# Designing a minibinder against a YopX protein domain-containing protein

The target is a YopX protein domain-containing protein.

Target sequence: MIKTYRKVATIQAEQFDGSDEMFKKYNITPPMPLDPDYTINTLEGDMVLGVNDWIATGVDGEHWAIRDDIFKKSYMEVGNDKKIVKAVQFDSWDEEMMSTIGVYTYDYGIHLININGLQVFLSQGDWIVTYQDGSQFVIPDEDWKAKK

Starting binder sequence: MSDDDYAYAYFIDERGRRYRALVDLSEHLDEVVAYLREKLGYDLDDPEFIEELRRRAAEPFRELVDKVGFASFSSFIEFLRPLLVRVFEEMQQ

In silico complex, binder last:
Amino acid sequence: MIKTYRKVATIQAEQFDGSDEMFKKYNITPPMPLDPDYTINTLEGDMVLGVNDWIATGVDGEHWAIRDDIFKKSYMEVGNDKKIVKAVQFDSWDEEMMSTIGVYTYDYGIHLININGLQVFLSQGDWIVTYQDGSQFVIPDEDWKAKK
Amino acid sequence: MSDDDYAYAYFIDERGRRYRALVDLSEHLDEVVAYLREKLGYDLDDPEFIEELRRRAAEPFRELVDKVGFASFSSFIEFLRPLLVRVFEEMQQ
């Protein structure tokens, strides 16, 4: 029978910020006029590394790059779960709710809410959560249901 | 793979930190088109039409994606749906 499993392995990782400090820490080669890419030396050779990608560190001290989009799909910070104290499910047909929580319609008919200065996209059924520290986040309904 | 299809998308995590990833419209086109065709009933079976759709969507993708943030990669994929719908509707006129 096919069953679904969640990855539970941990790694050490640091997000690349493009700073001189990180170039030195990880021996990253910065861009040059004819070579626009940051690179990091790995066991398989030099990998291209983008700002905000993640630098993973293995048990033998080896490094590799993980694209930020893949990292966020596959990993979470150990011990950094926050307590949710409020959750509202977004309904694009409920104009009173949209006005109350600060959701507005932008170009292409997309819906946005301001979170920490960023205009964050909302899809129908997304959950707008408020954490104990007052910060907010958006959780897709599929992920919300998986948290039960 | 062309530079026309690439853009930085901004993400926010539950701690409020902002992240940036290089995203490629072409990499996700088939997934979004399949959703529009199979779930929403759009007439998107002709490969030549789908390629024209991708070509026309590249500019609005680059212009819009850096003005919007995403809480997850799935939200980014869902954002592409209304973008492609608008371009599809314009192609029908």
């Amino acid at each position: 029978m096919i069953k679904t499993y969640r990855k539970v392995a941990t790694i050490q990782a640091e997000q690349f910020d493009g700073s001189d400090e990180m170039f030195k820490k990880y021996n990253i080669t910065p861009p040059m006029p004819l070579d626009p890419d940051y690179t990091i030396n790995t066991l398989e050779g030099d990998m291209v590394l983008g700002v905000n990608d993640w630098i993973a560190t293995g048990v033998d001290g080896e490094h590799w790059a993980i694209r930020d989009d893949i990292f966020k799909k596959s990993y979470m910070e150990v011990g950094n779960d926050k307590k949710i104290v409020k959750a509202v499910q977004f309904d694009s047909w409920d104009e009173e709710m949209m006005s109350t929580i600060g959701v507005y319609t932008y170009d292409y008919g997309i819906h946005l809410i301001n979170i920490n200065g960023l205009q964050v996209f909302l899809s129908q059924g997304d959950w707008i959560v408020t954490y104990q520290d007052g910060s907010q986040f958006v959780i897709p309904d599929e992920d919300w249901k998986a948290k039960k | 793979m062309s530079d026309d299809d690439y853009a930085y998308a901004y993400f926010i995590d539950e701690r409020g930190r902002r992240y940036r990833a290089l995203v490629d419209l072409s990499e996700h086109l088939d997934e979004v088109v399949a959703y529009l065709r199979e779930k929403l009933g759009y007439d998107l079976d002709d490969p030549e039409f789908i390629e024209e759709l991708r070509r026309r969507a590249a500019e609005p993708f680059r212009e819009l994606v850096d003005k919007v943030g995403f809480a997850s990669f799935s939200s980014f994929i869902e954002f592409l749906r209304p973008l492609l719908v608008r371009v599809f509707e314009e192609m029908q006129q």

All structures and binding changes below are computed predictions, unconfirmed by experiment.

## Trial 1

Q: What does Y10R+F11R+Y19W+F79I do to the starting binder, the first parent sequence?

A: It is predicted to weaken binding greatly, and no reliable complex emerges. In the parent sequence, strand residue Tyr10 lies against target Leu118, and helix residue Phe79 against target Ile110 and Phe121. Binder Phe11 and Tyr19 make little or no contact. Losing the rings at 10 and 79 may cost hydrophobic packing, but no single mutation can be blamed. All are discarded.

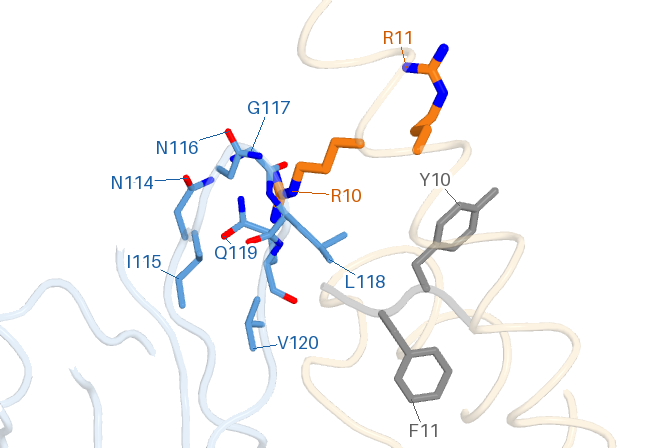
Y10R+F11R overlaid on the parent pose near target Leu118, with old side chains gray, new ones orange and target residues blue. The close-ups each come from a single predicted structure, whose polar contacts are dashed; some don't hold up in repeat predictions, and the text doesn't count them.

## Trial 2

Q: R15E reverses a charge in a binder loop. What follows?

A: The mutation is predicted to strengthen binding. Binder Arg15 forms a salt bridge with target Glu77, whereas Glu15 only grazes target Ile70. However, the binder repositions, and its Arg18 gains a hydrogen bond to the backbone of target Asn116. The new placement may outweigh the lost bridge. R15E joins the parent sequence.

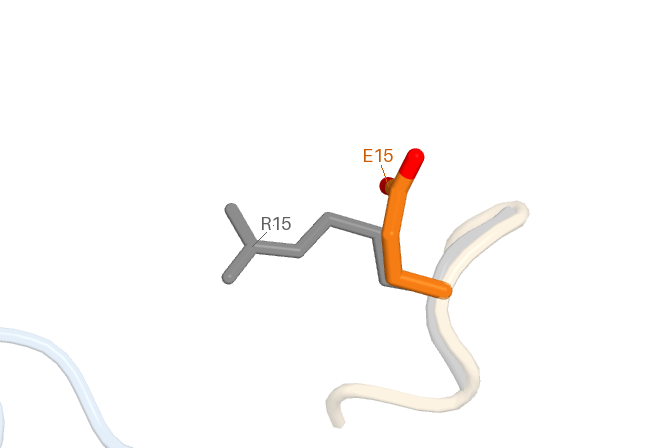
R15E, with the old binder overlaid on the new pose and no target residue near enough to draw.

## Trial 3

Q: What happens when S75A removes a hydroxyl from the binder's third helix?

A: Predicted binding is essentially unchanged. Binder Ser75 brushes target Phe121 and Asp126, and Ala75 brushes only Phe121, so the hydroxyl appears dispensable. New packing between binder Arg18 and target Leu118 brings no evident benefit. The parent sequence keeps Ser75.

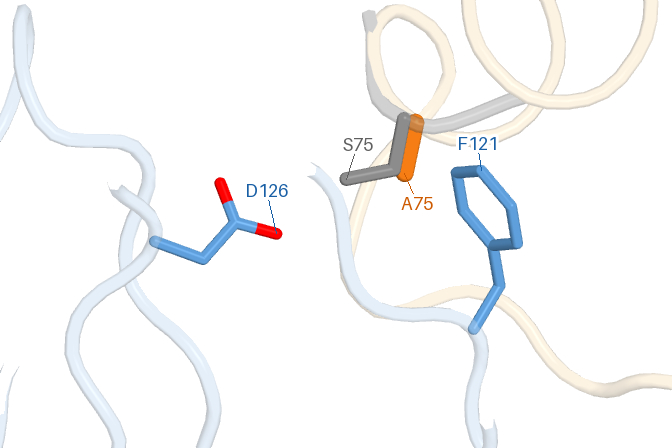
S75A beside target Phe121 and Asp126.

## Trial 4

Q: How does L64V+E78W+F79L+R86I, in the binder's second and third helices, fare?

A: A large weakening of binding is predicted, with no dependable placement on the target. Beforehand, binder Leu64 rests on target Tyr106, Tyr108 and Ile110, and binder Phe79 on target Ile110 and Phe121. Binder Glu78 hydrogen-bonds to target Ser123, and binder Arg86 pairs with target Asp107. Shrinking the hydrophobic residues while removing the polar partners probably strips away too much. The set is dropped.

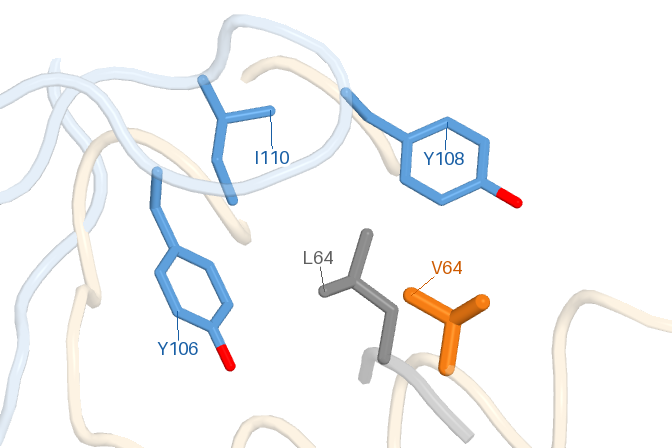
L64V overlaid on the parent pose beside target Tyr106, Tyr108 and Ile110.

## Trial 5

Q: What is the effect of E14N+R18L+A71P+P82G?

A: Binding is predicted to weaken sharply. In the binder's loops, Asn14 meets target Ile139 but lacks Glu14's hydrogen bonds to target Lys82 and Tyr131, while Pro71 trades target Phe137 for Val120 and Pro140. Binder Leu18 loses the bond to target Asn116, and binder Gly82 gives up target Ile110. Binder Glu78 also parts from target Ser123. The lost hydrogen bonds and packing plausibly add up, and the parent sequence stands.

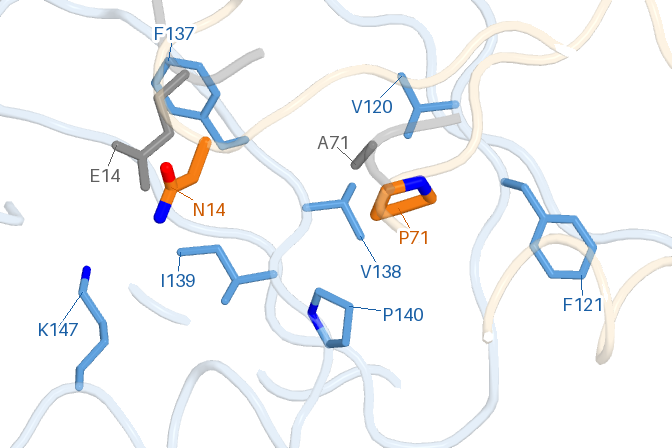
E14N+A71P among target residues including Val120, Phe137, Ile139 and Pro140.

## Trial 6

Q: What does E15K do in the binder loop changed earlier?

A: It is predicted to weaken binding. Binder Lys15 only skims target Ile70 and Lys82, and its neighbor Glu14 stops packing against target Tyr131. Since arginine and lysine both trail glutamate, positive charge may suit this loop less well, perhaps because target Lys82 is close. Glu15 stays.

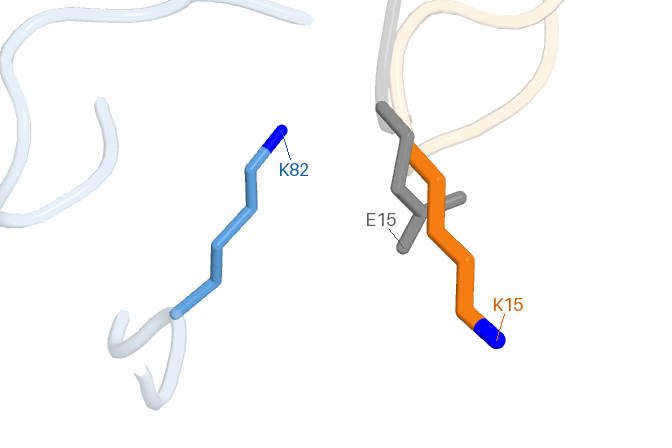
E15K near target Lys82.

## Trial 7

Q: How does the binder respond to V68K+F70Y+S75P+R86S?

A: These mutations are predicted to weaken binding severely, leaving the bound arrangement uncertain. Binder loop residues Val68 and Phe70 originally meet target Phe121, with Val68 also against target Leu112. Lysine brings charge to that hydrophobic patch, tyrosine adds a hydroxyl, proline can distort the third helix, and serine cannot form a salt bridge with target Asp107. Any of these could contribute, and none is kept.

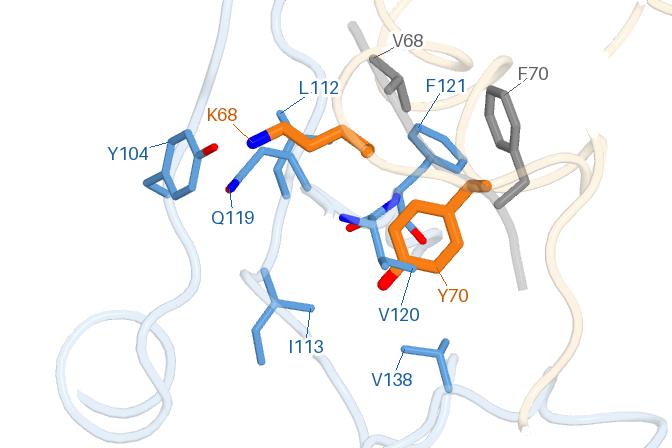
V68K+F70Y overlaid on the parent pose near target Leu112, Gln119 and Phe121.

## Trial 8

Q: K67F places an aromatic ring in the binder's second helix. What results?

A: Much weaker binding is predicted, and the variant cannot be placed with confidence. Binder Lys67 has only glancing contact with target Tyr106 and Gln119, so the contacts do not explain a loss this large. The parent sequence retains lysine.

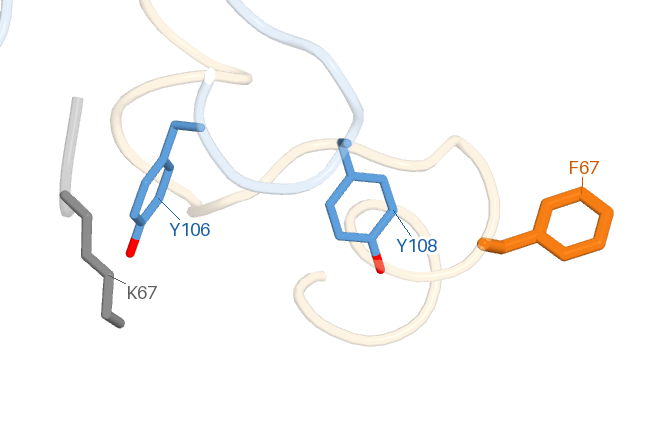
K67F overlaid on the parent pose beside target Tyr106 and Tyr108.

## Trial 9

Q: What comes of Y6W+L64I+G69R+L83I?

A: The combination is predicted to strengthen binding. Binder Arg69 keeps the loop's backbone hydrogen bonds to target Gln119 and Phe121 and adds packing against target Leu118 and Val120, probably through the hydrocarbon part of its side chain. In the helices, binder Ile83 settles against target Tyr108, which Leu83 only grazed, and binder Ile64 keeps leucine's partners. Binder Trp6, on the first strand, makes no lasting contact.

Elsewhere, binder Ala71 gains target Pro140, binder Glu14 exchanges its backbone bond to target Lys82 and packing on Tyr131 for contact with Ile139, and binder Ile12 eases off target Leu118. Added packing may explain the gain, though no mutation is tested alone. All four enter the parent sequence.

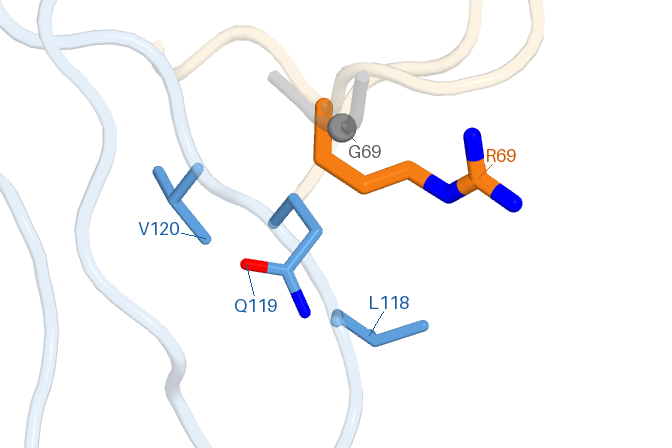
G69R beside target Leu118, Gln119 and Val120.

## Trial 10

Q: What happens when I64F enlarges this side chain in the second helix?

A: Binding is predicted to weaken greatly. Binder Phe64 still meets target Tyr106 and Tyr108 but contacts Asp107 in place of Ile110. Leucine and isoleucine can both reach Ile110, suggesting that this site fits a medium aliphatic side chain better than a broad ring. Ile64 remains.

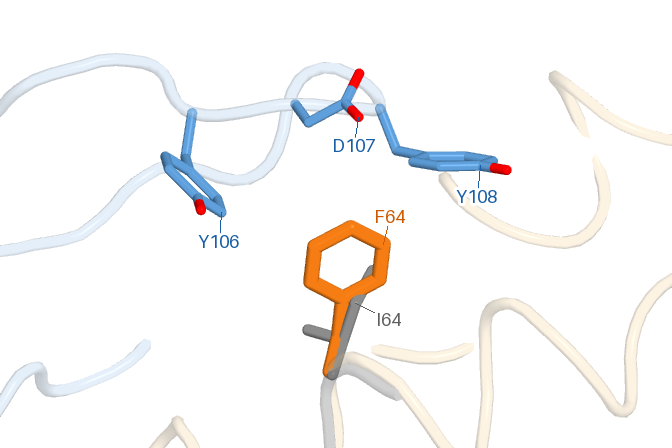
I64F beside target Tyr106, Asp107 and Tyr108, with the old binder overlaid on the new pose.

## Trial 11

Q: How does the loop mutation F70H affect the design?

A: The prediction is a steep weakening of binding. Binder His70 lies against target Phe121 as Phe70 does, while binder Glu14 loses target Ile139. A smaller, more polar ring probably covers this hydrophobic spot less well, even though contact persists. The mutation is set aside.

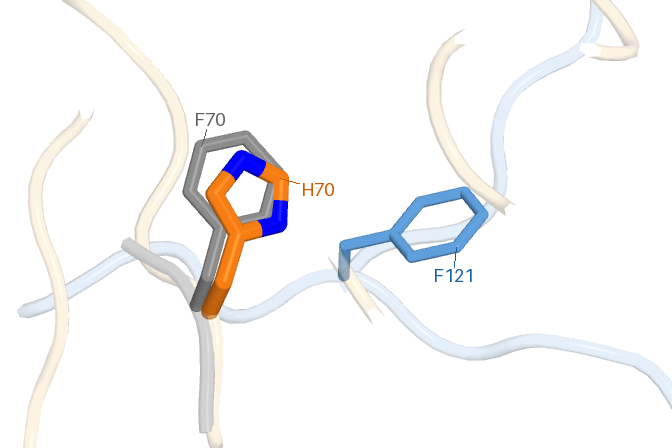
F70H beside target Phe121, with the old binder overlaid on the new pose.

## Trial 12

Q: What does R18Y+P82L+I83L+R86Q do?

A: It is predicted to weaken binding substantially. Binder Gln86 stays against target Tyr108 but lacks the charge to pair with Asp107, and binder Leu82 meets target Phe121 instead of Ile110. Binder Leu83 retains target Tyr108, while binder Tyr18 merely brushes target Leu118. The binder shifts: its Val87 reaches target Tyr108, but its Ile64 leaves target Ile110 and its Glu78 loses the bond to target Ser123. This rearrangement may matter more than any one contact. The parent sequence is unchanged.

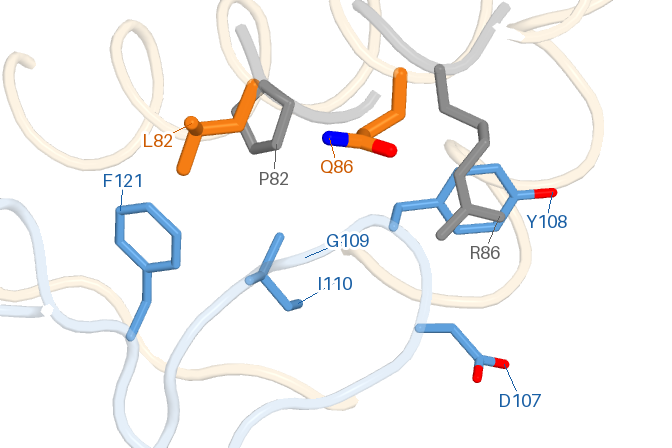
P82L+R86Q near target Asp107, Tyr108, Ile110 and Phe121.

## Trial 13

Q: F70W puts a larger ring in the binder loop. What is the outcome?

A: Tryptophan is predicted to weaken binding sharply. Binder Trp70 still contacts target Phe121, and binder Glu14 moves from target Ile139 to Phe137. These modest differences do not account for the size of the loss. Taken with histidine, the result suggests that ring shape matters alongside hydrophobicity. Phe70 is retained.

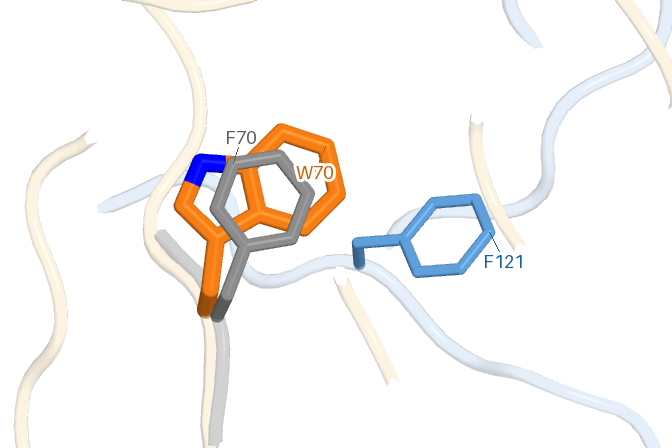
F70W beside target Phe121, with the old binder overlaid on the new pose.

## Trial 14

Q: What follows from P82V in the third helix?

A: Binding is predicted to stay about the same. Binder Val82 rests on target Ile110 just as proline does, so a compact nonpolar side chain seems sufficient. The links from binder Glu78 to target Ser123 and from binder Arg86 to target Asp107 disappear, suggesting that neither is essential. Pro82 stays in the parent sequence.

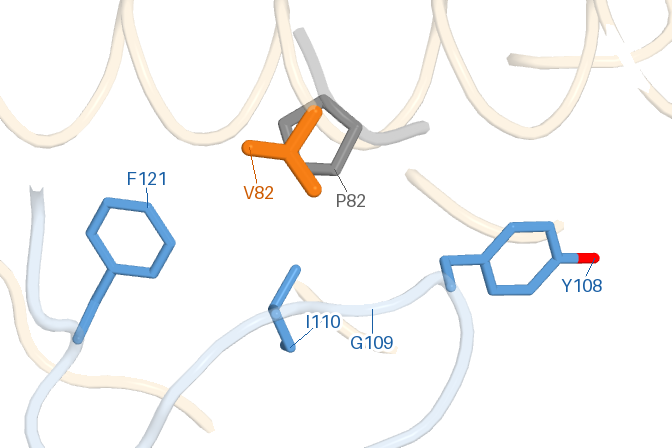
P82V near target Tyr108, Ile110 and Phe121.

## Trial 15

Q: How does I12T, on the binder's first strand, fare?

A: This mutation is predicted to weaken binding greatly. Binder Ile12 now only skims target Leu118, and Thr12 has no persistent target contact, so the interface offers little explanation. A smaller, more polar residue might disturb the binder's own packing. Ile12 is kept.

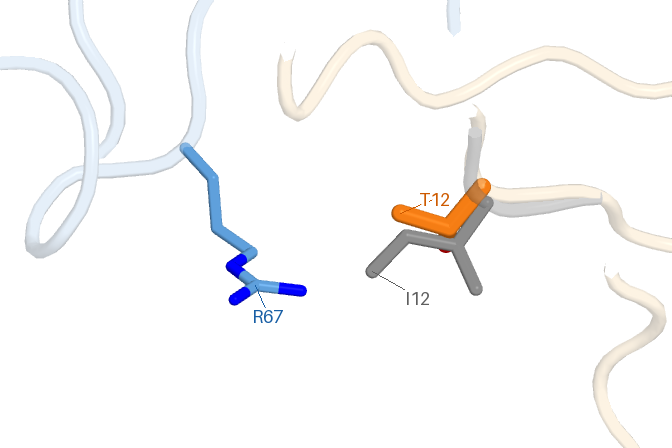
I12T with target Arg67, the old binder overlaid on the new pose.

## Trial 16

Q: What happens when F70V replaces the loop's ring with a branched side chain?

A: A severe weakening of binding is predicted, and no convincing complex forms. Valine is hydrophobic but probably too short to cover target Phe121 as binder Phe70 does. With histidine and tryptophan also disfavored, the site appears to prefer a nonpolar ring of phenylalanine's size. The mutation is discarded.

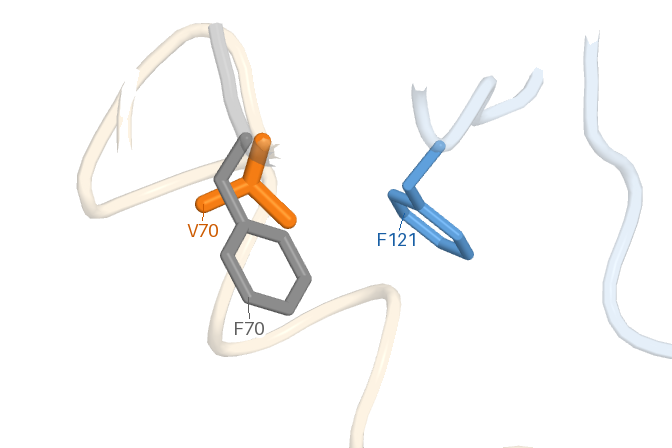
F70V overlaid on the parent pose beside target Phe121.

## The final design and what the target favors

The best design comes from trial 9 and carries Y6W+R15E+L64I+G69R+L83I. It is predicted to bind far more strongly than the starting binder, with a confidently modelled interface.

Final binder sequence: MSDDDWAYAYFIDEEGRRYRALVDLSEHLDEVVAYLREKLGYDLDDPEFIEELRRRAAEPFREIVDKVRFASFSSFIEFLRPILVRVFEEMQQ

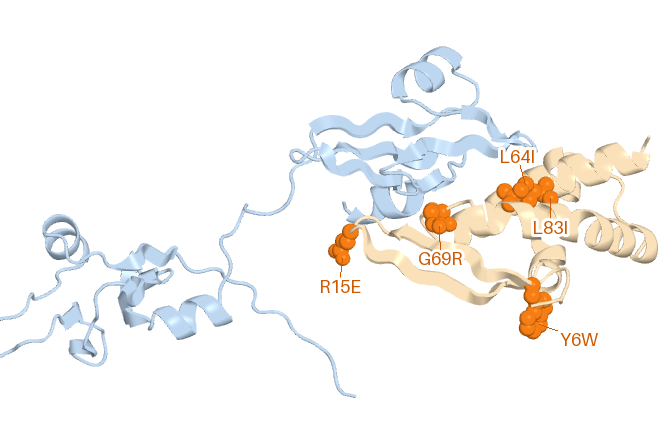
The final complex, with the target pale blue, the binder pale orange and side chains that differ from the start as orange spheres.

The predictions favor a binder loop that pairs its backbone with the target strand at Gln119 and Phe121 and covers the surrounding hydrophobic surface. Binder Val68, Phe70 and Ala71 supply nonpolar packing, with phenylalanine preferred over every replacement tried at 70. Binder Arg69 makes the backbone bonds and lays a long side chain over target Leu118 and Val120.

On the binder's helices, the predictions favor a medium aliphatic residue at 64 against target Tyr106, Tyr108 and Ile110, and a compact nonpolar one at 82. Binder Pro60, Phe79 and Ile83 complete the packing. Polar links join binder Glu14, Ser74, Glu78 and Arg86 to target Lys147, Glu142, Ser123 and Asp107, respectively, though the last two appear expendable.

In the binder, the predictions argue against positive charge at 15, phenylalanine at 64 or 67, and threonine at 12. Positions 12, 15 and 67 hardly touch the target in the final design, so sparse contact does not make a residue safe to change.